Scientist: The target is small ribosomal subunit protein bS16: MIKLRLKRYGKKREASYRIVAMTSLSRREGRPLEELGFYNPRTDETRLDVPAIVRRLQQGAQPTRTVRNILQKANVFEQLKSRSNAEPNSSESEPEPVS

The starting design is an antibody Fv: VH: DVQLQESGPSLVKPSQTLSLTCSVTGDSVNTGQWSWIRKFPGNRLEYMGYVRLKGKTFYNPSLKSRISITRDTSKNQYYLDLNSVTTEDTATYYCANDMMSYWGQGTLVTVSA VL: DIVLTQSPATLSVTPGNSVSLSCRASQSVNDLLHWYQQKSHESPRLLIKYSYSRASGIPSRFRGRGRGTRFRLSINSVETEDFGMYFCQQMRTPLPTFGGGTKLEIK

Structure prediction before any mutation:
Amino acid sequence: MIKLRLKRYGKKREASYRIVAMTSLSRREGRPLEELGFYNPRTDETRLDVPAIVRRLQQGAQPTRTVRNILQKANVFEQLKSRSNAEPNSSESEPEPVS
Amino acid sequence: DVQLQESGPSLVKPSQTLSLTCSVTGDSVNTGQWSWIRKFPGNRLEYMGYVRLKGKTFYNPSLKSRISITRDTSKNQYYLDLNSVTTEDTATYYCANDMMSYWGQGTLVTVSA
Amino acid sequence: DIVLTQSPATLSVTPGNSVSLSCRASQSVNDLLHWYQQKSHESPRLLIKYSYSRASGIPSRFRGRGRGTRFRLSINSVETEDFGMYFCQQMRTPLPTFGGGTKLEIK
């Protein structure tokens, strides 16, 4: 499972946070799968790679509570609403057999 | 895919307002932040500012009295207005997304009499 | 404002050789430093994010390193399509700033 979480970078007095995609089994010190943005706590500025974040969410990535709040403030989840309207009557809507 | 395209006049007279439009496809201007950057002759890049959700803005302090960045979510466009231009505002103007990972092609605006 | 100083201003290289470009920040930007390429008549193209992370579609011959105030972009075995301008940019402060650029040209 892929999670979207904050990862701390920098020294105590210069801490900064990056928003990253990581597997749920990764060590906190492990290299992330993708860097998706950052948050500066001193200025409260947030920078987001919105196209990459939307792609990860569409692939089932799960944001932590803190990342979810950041994405809600930036209105990221509104882009996902139209994608949840998958056509239910297509021949490809049937469940795949266990393989 | 995210695409941005600048449009507007290529020539503006001194003291007038430079007005540009950025048209966005593949993303919503109502999500994240949307920036304007310019490149002067001589290859100096200057970040001008952004607009974000609820019309909130940030402007480069060197421009703060002259700049306005706005958006129209129904057209999925955002805009740059730069007042009281001089020949020193001659530059190529770019729009870009939040992380500046996608840029428009740029539009050269010349300020001359 | 954080000033970024790039050196050299111009770098002449024969295709196939390797080069290294420098960017120095007036104060620490941690690893919030990005590199852009801009060829003639094109828009800037993001090459490297966060000092070291290649952007999507960027060849492995481009590598970045550095932290704090000193950063480098390396290009191994320069190809003819690599000629153009290279800019560093910091995003640690609310006002992003750019370096003055390095022109990579054919020797």

How does it sit?

Colleague: All the structures and outcomes here are model predictions rather than measurements. Numbering runs sequentially along each chain; binder residues are called heavy or light, and the rest are the target's. Heavy CDR-H1 lies against helical residues, including V50, A74 and Q79, while heavy D98 and M99 in CDR-H3 meet the strand carrying R47 and L48. The light chain covers R18, E35, F38 and N40 on the strands, and reaches loop residues E14 and T43.

Scientist: What happens with light Y to E at position 50?

Colleague: It is predicted to be severely damaging. Light Y50, in CDR-L2, packs against R18 and E35 and hydrogen bonds to the G37 backbone. The variant has no reliable pose. Glutamate might suit R18, but it gives up the ring's packing surface and could repel E35.

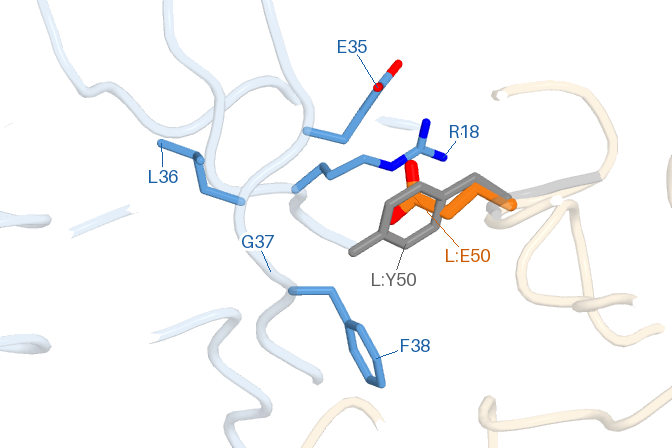
Light Y to E at position 50 is overlaid on the earlier pose near R18, E35 and G37, with the old side chain gray, the new one orange and target residues blue. The close-ups each come from a single predicted structure, whose polar contacts are dashed; the text follows the consensus of the predictions, so the two can differ.

Scientist: And N to L at heavy position 30, with N to F at light position 30?

Colleague: The pair is predicted to be very damaging. Heavy N30 hydrogen bonds through its backbone to N75, and light N30 bonds to the E14 backbone. No dependable placement emerges afterward. Hydrophobic groups may fit these polar spots poorly, though either substitution could be responsible.

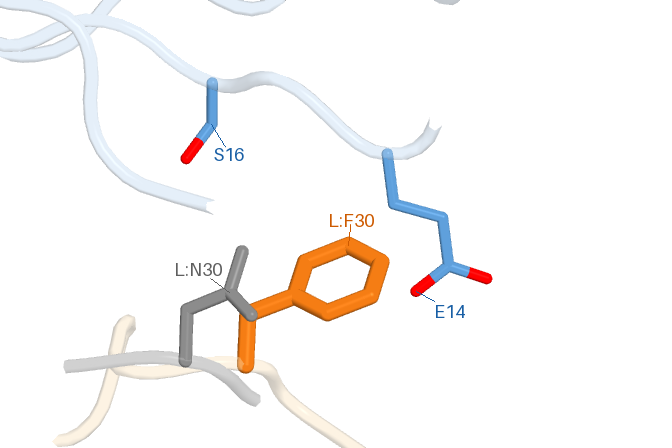
Light N to F at position 30 is shown with E14 and S16.

Scientist: Consider heavy T to L at position 31, light N to H at position 30 and light R to S at position 92.

Colleague: That variant is also predicted to be severely damaging, and its pose is uncertain. Heavy T31 normally packs against V50, V76 and Q79 while hydrogen bonding to Q79 and the N75 backbone. Leucine lacks its hydroxyl, a plausible cause, but the light N30 bond to E14 and the light R92 backbone bond to N40 are also at stake.

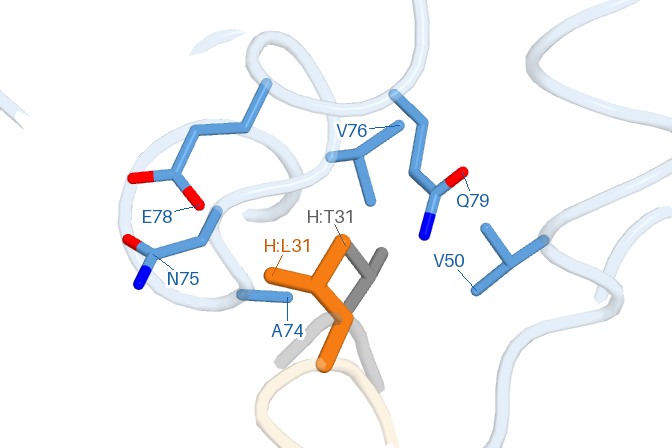
Heavy T to L at position 31 appears among V50, N75, V76 and Q79.

Scientist: What about heavy S to N at position 101?

Colleague: This substitution is predicted to be advantageous. The CDR-H3 serine has no consistent contact, whereas asparagine hydrogen bonds to D49, probably because its amide reaches farther toward the carboxylate. The heavy G26 backbone also picks up a bond to R83. This variant becomes the current lead.

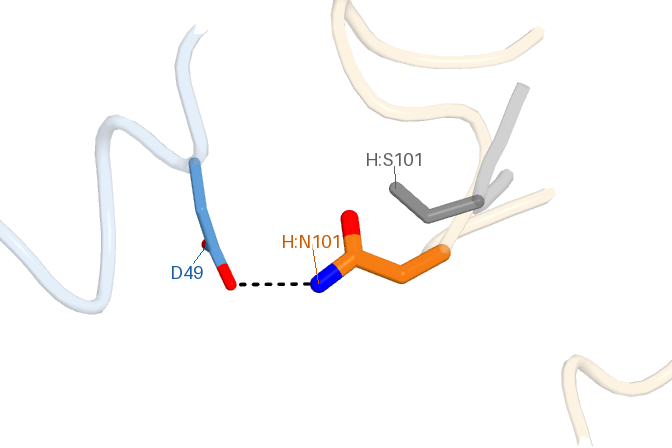
Heavy S to N at position 101 is shown beside D49.

Scientist: How does heavy Y to W at position 102 fare, with light S to G at position 28?

Colleague: Together they are predicted to be highly damaging. In the current lead heavy Y102 rests on P51, which tryptophan fails to do, and light position 28 has no steady contact either way. Heavy T31 also loses its packing on V50 and V76 and its bond to N75. That disturbance of CDR-H1 may matter most, whichever substitution causes it.

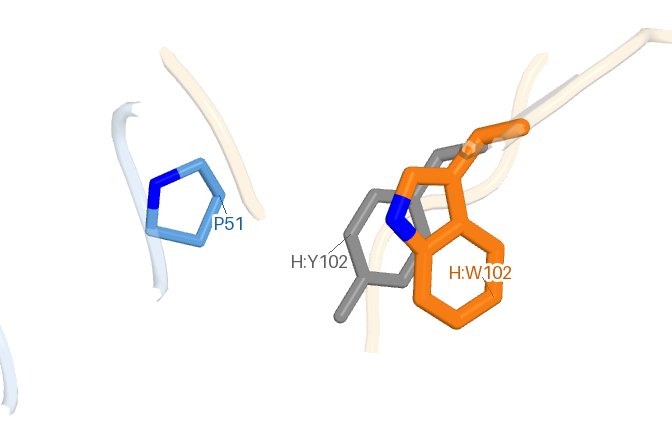
Heavy Y to W at position 102 is shown near P51.

Scientist: Take heavy R to K at position 52 and light Y to M at position 50.

Colleague: The combination is predicted to be advantageous, and both carry forward into the current lead. Light Y50 lies against R18 and E35; methionine packs on R18, G37 and F38, and its backbone bonds to R18. Heavy M99 gains F38 packing and a backbone bond with L48, and light K49 meets E35, though the heavy G26 bond goes. A flexible hydrophobic chain may settle better here. Heavy position 52 has no steady contact before or after, but its contribution cannot be separated.

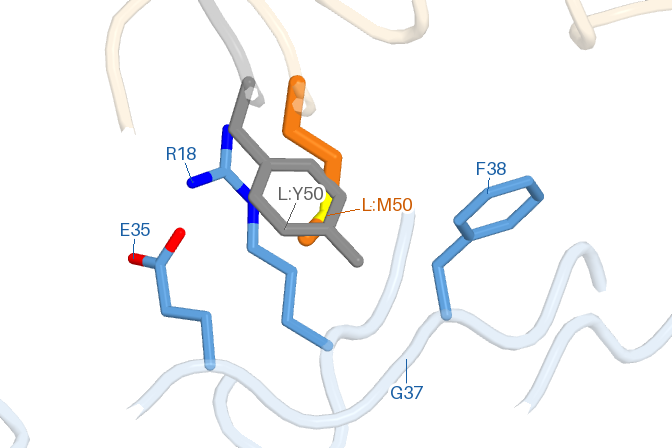
Light Y to M at position 50 appears with R18, E35, G37 and F38.

Scientist: What of three light substitutions, L to M at position 32, Y to S at position 52 and M to F at position 91?

Colleague: They are predicted to be tolerated, without gain, so the current lead stays. Light position 32 trades F38 for N40, light position 52 loses its bond and packing with R18, and light F91 keeps F38 but drops R47. Heavy D98's backbone bond to R47, heavy Y102's contact with P51 and light K49's with E35 also disappear. The contacts don't explain why this costs so little.

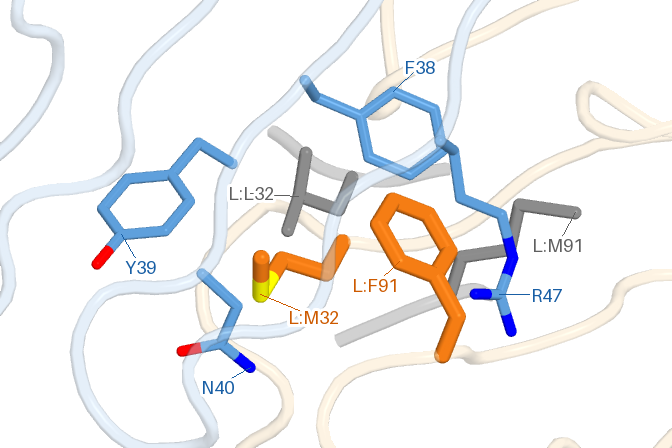
Light M to F at position 91 and L to M at position 32 are shown around F38, N40 and R47.

Scientist: And light L to M at position 32 alone?

Colleague: It is predicted to be tolerated, with no real change, and is not kept. Methionine retains leucine's packing on F38 and adds N40. Leucine probably already supplies the hydrophobic cover that this aromatic ring needs.

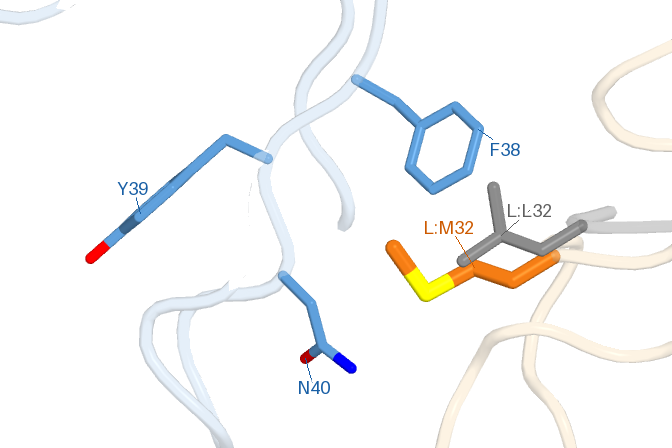
Light L to M at position 32 sits beside F38 and N40.

Scientist: Suppose the heavy chain takes Q to R at position 33 and N to S at position 101.

Colleague: That is predicted to be severely damaging. Heavy Q33 only grazes E45, T46 and R47. Arginine forms a salt bridge with E45 and bonds to the T46 backbone, but brings its positive charge close to R47. Serine gives up the bond to D49, undoing an earlier gain. Heavy D98 gains a salt bridge with R47 but loses its bond to the L48 backbone. Repulsion and lost bonds plausibly outweigh the new pairings.

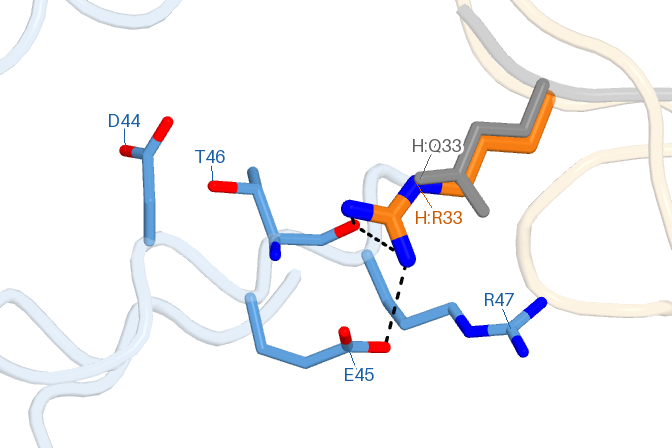
Heavy Q to R at position 33 is shown with E45, T46 and R47.

Scientist: How about heavy Q to K at position 33, light Y to S at position 52 and light R to I at position 92?

Colleague: This set is predicted to be advantageous, and all three enter the current lead. Heavy K33 turns a glancing contact into a bond to the T46 backbone, without arginine's close approach to R47. Light I92 keeps the backbone bond to N40 and packs against R42, where light R92 puts like charges together. Light S52 largely lets go of R18, light L32 gains N40, and heavy Y102 leaves P51. Relief of repulsion is a reasonable explanation, though no substitution is isolated.

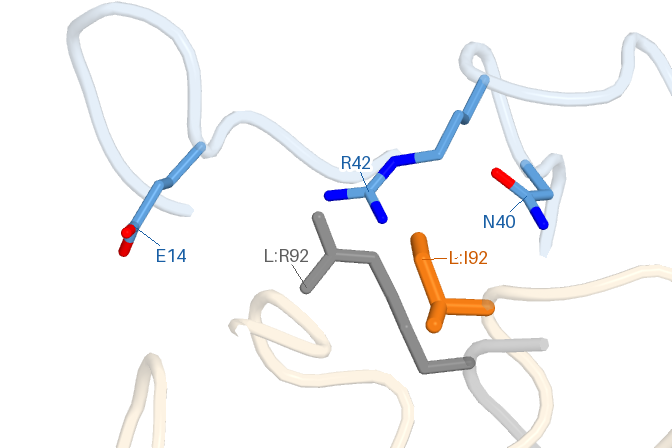
Light R to I at position 92 appears with N40 and R42.

Scientist: What follows from light N to S at position 30, D to I at position 31 and M to S at position 50?

Colleague: The result is predicted to be very damaging, with no trustworthy pose. In the current lead, light N30 packs on E14, light D31 bonds to S16 and forms a salt bridge with R18, and light M50 covers R18, G37 and F38. Removing the acid and shrinking the methionine probably strips R18 of its main partners.

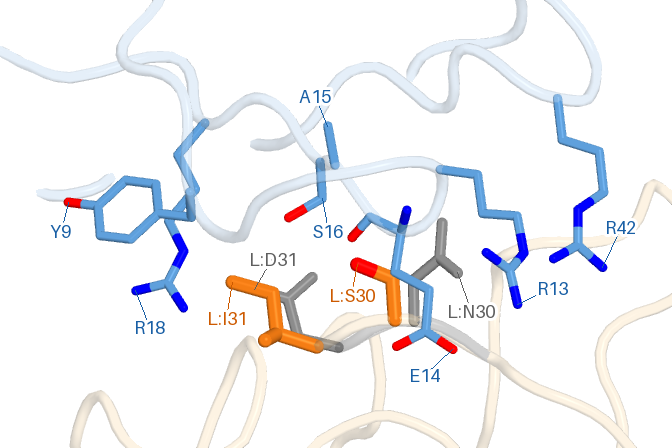
Light N to S at position 30 and D to I at position 31 are overlaid on the earlier pose near E14, S16 and R18.

Scientist: And light D to W at position 31 with light M to D at position 50?

Colleague: Again the variant is predicted to be severely damaging, and it cannot be placed reliably. Tryptophan cannot reproduce light D31's salt bridge, and aspartate lacks light M50's hydrophobic reach toward F38. An acid elsewhere near R18 apparently does not compensate.

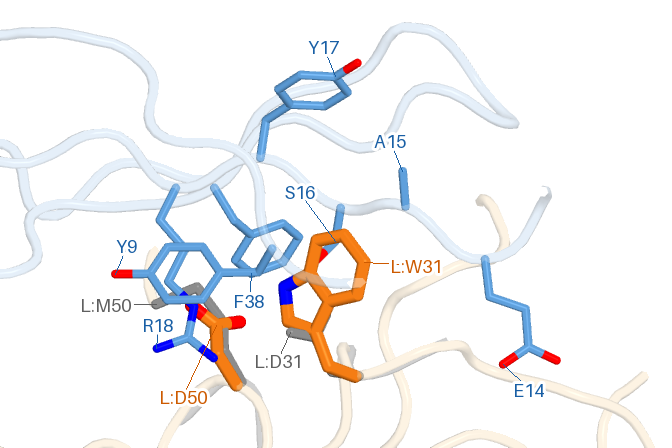
Light D to W at position 31 and M to D at position 50 are overlaid on the earlier pose beside S16, R18 and F38.

Scientist: In the heavy chain, what about T to I at position 31, G to L at position 32 and D to T at position 98?

Colleague: These are predicted to be highly damaging, leaving the pose unresolved. Isoleucine removes the heavy T31 hydroxyl near N75 and Q79. Heavy G32 bonds backbone to backbone with A74, an approach leucine might obstruct. Heavy D98 packs on R47 and L48 and bonds to both. Any of these changes could be decisive.

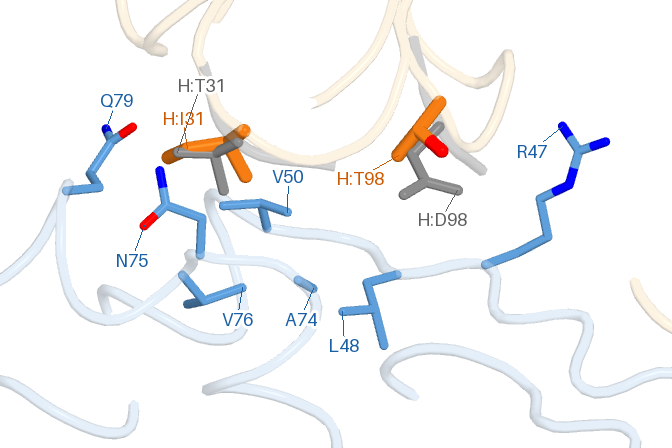
Heavy T to I at position 31 and D to T at position 98 are shown with R47, L48, N75 and Q79.

Scientist: What does light P to K at position 94 do?

Colleague: It is predicted to be tolerated but no better, and the current lead stands. The CDR-L3 proline rests on T43, while lysine packs and forms a salt bridge with E45. Heavy Y50 gains packing on E45, and light M50 loses G37. The charge pair may merely offset what is lost.

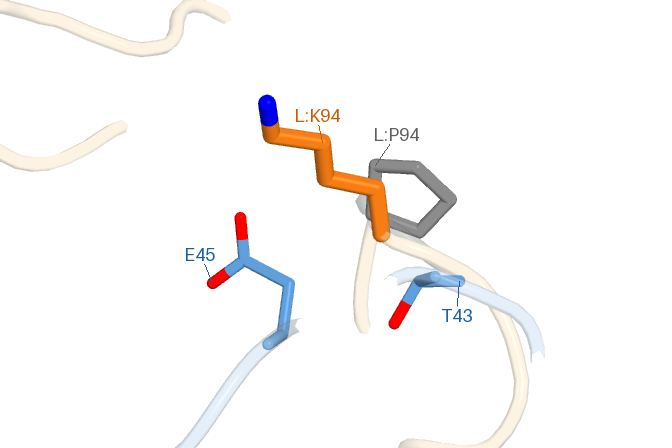
Light P to K at position 94 appears with T43 and E45.

Scientist: Consider heavy Y to P at position 50, light S to D at position 28 and light D to N at position 31.

Colleague: That variant is predicted to be plainly damaging, though less drastically. Heavy position 50 loses its bond to E45. Light position 28, previously just brushing E14 and R42, now puts an acid near E14. Light N31 packs on Y9 instead of engaging S16 and R18. Heavy K33 gains a salt bridge with E45, but the poorer charge matching around CDR-L1 may outweigh it.

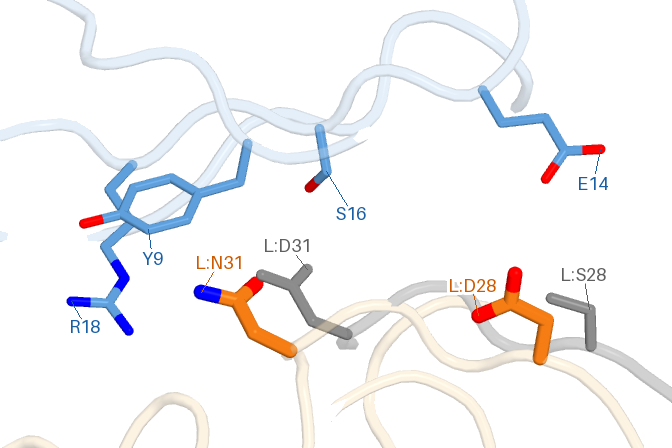
Light D to N at position 31 and S to D at position 28 are shown with Y9, E14, S16 and R18.

Scientist: And heavy S to D at position 28, light D to S at position 31 and light L to N at position 32?

Colleague: The three are predicted to be severely damaging, and no convincing pose remains. Heavy S28 ordinarily touches Q79, light D31 pairs with R18, and light L32 packs on F38 and N40. Losing that acid while putting a polar amide against F38 could explain it.

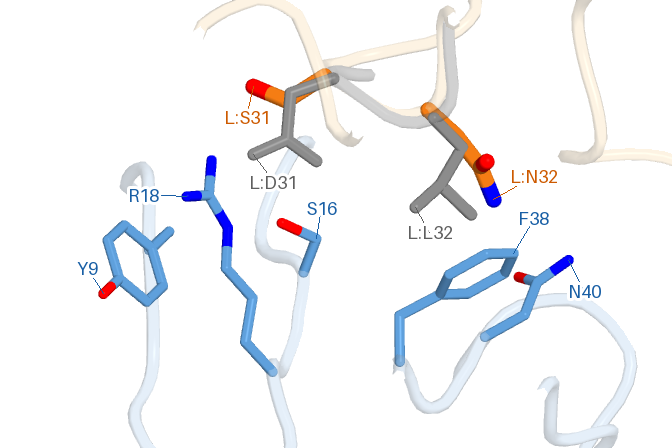
Light L to N at position 32 and D to S at position 31 are overlaid on the earlier pose near R18, F38 and N40.

Scientist: What about light S to N at position 28 with light S to I at position 52?

Colleague: The pair is predicted to be tolerated, leaving the current lead in place. Light N28 turns marginal contacts into a hydrogen bond to E14 and a backbone bond to R42. Light I52, like serine, hardly meets R18. Heavy D98 gains a salt bridge with R47 and light S53 a bond to R18. These additions bring no evident benefit, perhaps because water competes for the same groups.

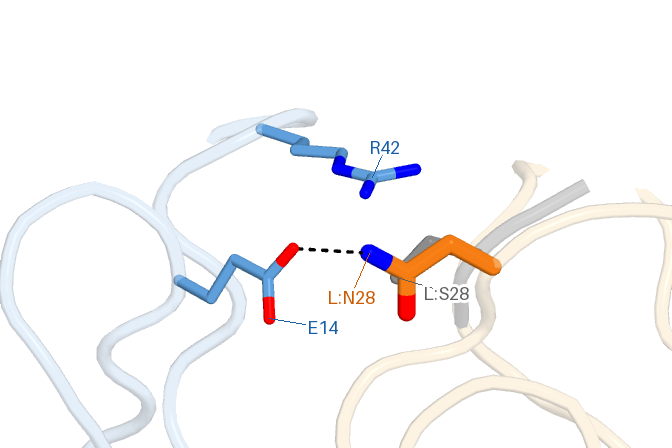
Light S to N at position 28 is shown with E14 and R42.

Scientist: How does light L to F at position 32 fare?

Colleague: It too is predicted to be tolerated, with no net gain, and is not kept. Phenylalanine extends leucine's packing on F38 and N40 to S16 and Y39. Heavy K33 pairs with E45 and heavy M99 reaches G37, which light M50 loses. As with methionine, broader contact seems to add little here.

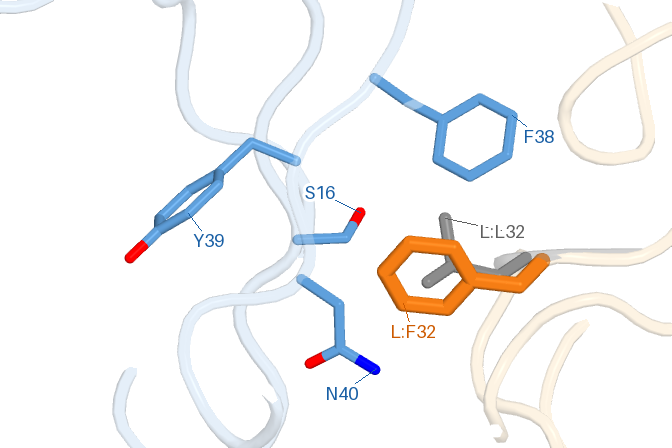
Light L to F at position 32 appears among S16, F38, Y39 and N40.

Scientist: Which design is best overall?

Colleague: The current lead, which is predicted to be far better than the start and has a confidently modelled interface. It carries heavy K33, K52 and N101, and light M50, S52 and I92.

Its sequence is: VH: DVQLQESGPSLVKPSQTLSLTCSVTGDSVNTGKWSWIRKFPGNRLEYMGYVKLKGKTFYNPSLKSRISITRDTSKNQYYLDLNSVTTEDTATYYCANDMMNYWGQGTLVTVSA VL: DIVLTQSPATLSVTPGNSVSLSCRASQSVNDLLHWYQQKSHESPRLLIKMSSSRASGIPSRFRGRGRGTRFRLSINSVETEDFGMYFCQQMITPLPTFGGGTKLEIK

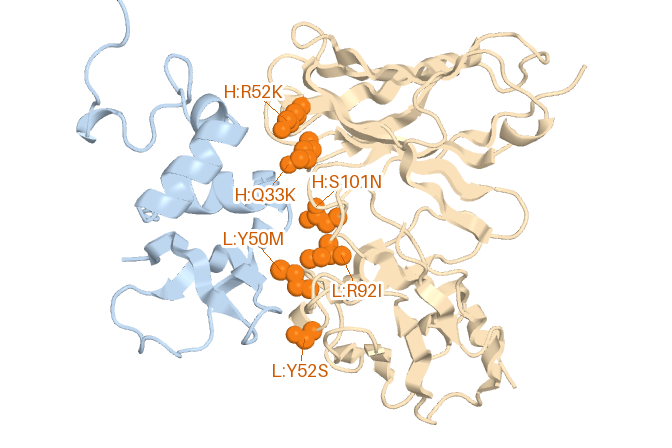
The whole final complex shows the target in pale blue, the binder in pale orange and side chains that differ from the start as orange spheres.

Scientist: So what does this target want from a binder?

Colleague: The predictions favor hydrophobic cover over F38, from heavy M99 and light L32, M50 and M91; light position 32 also accepts methionine or phenylalanine. They favor an acid at light position 31 for R18, and an amide at heavy position 101 for D49, the only gain traced to a single substitution. Heavy T31, G32 and D98 seem worth preserving for their close fit and hydrogen bonds to the helix and the R47 and L48 strand. Lysine at heavy position 33 and isoleucine at light position 92 suit T46 and R42, although that evidence comes from combined substitutions.

The predictions disfavor acidic or small polar residues at light position 50, bulky replacements at heavy positions 30 to 32, and like charges close to E14, R42 or R47. Extra contacts at the rim do not by themselves improve predicted binding.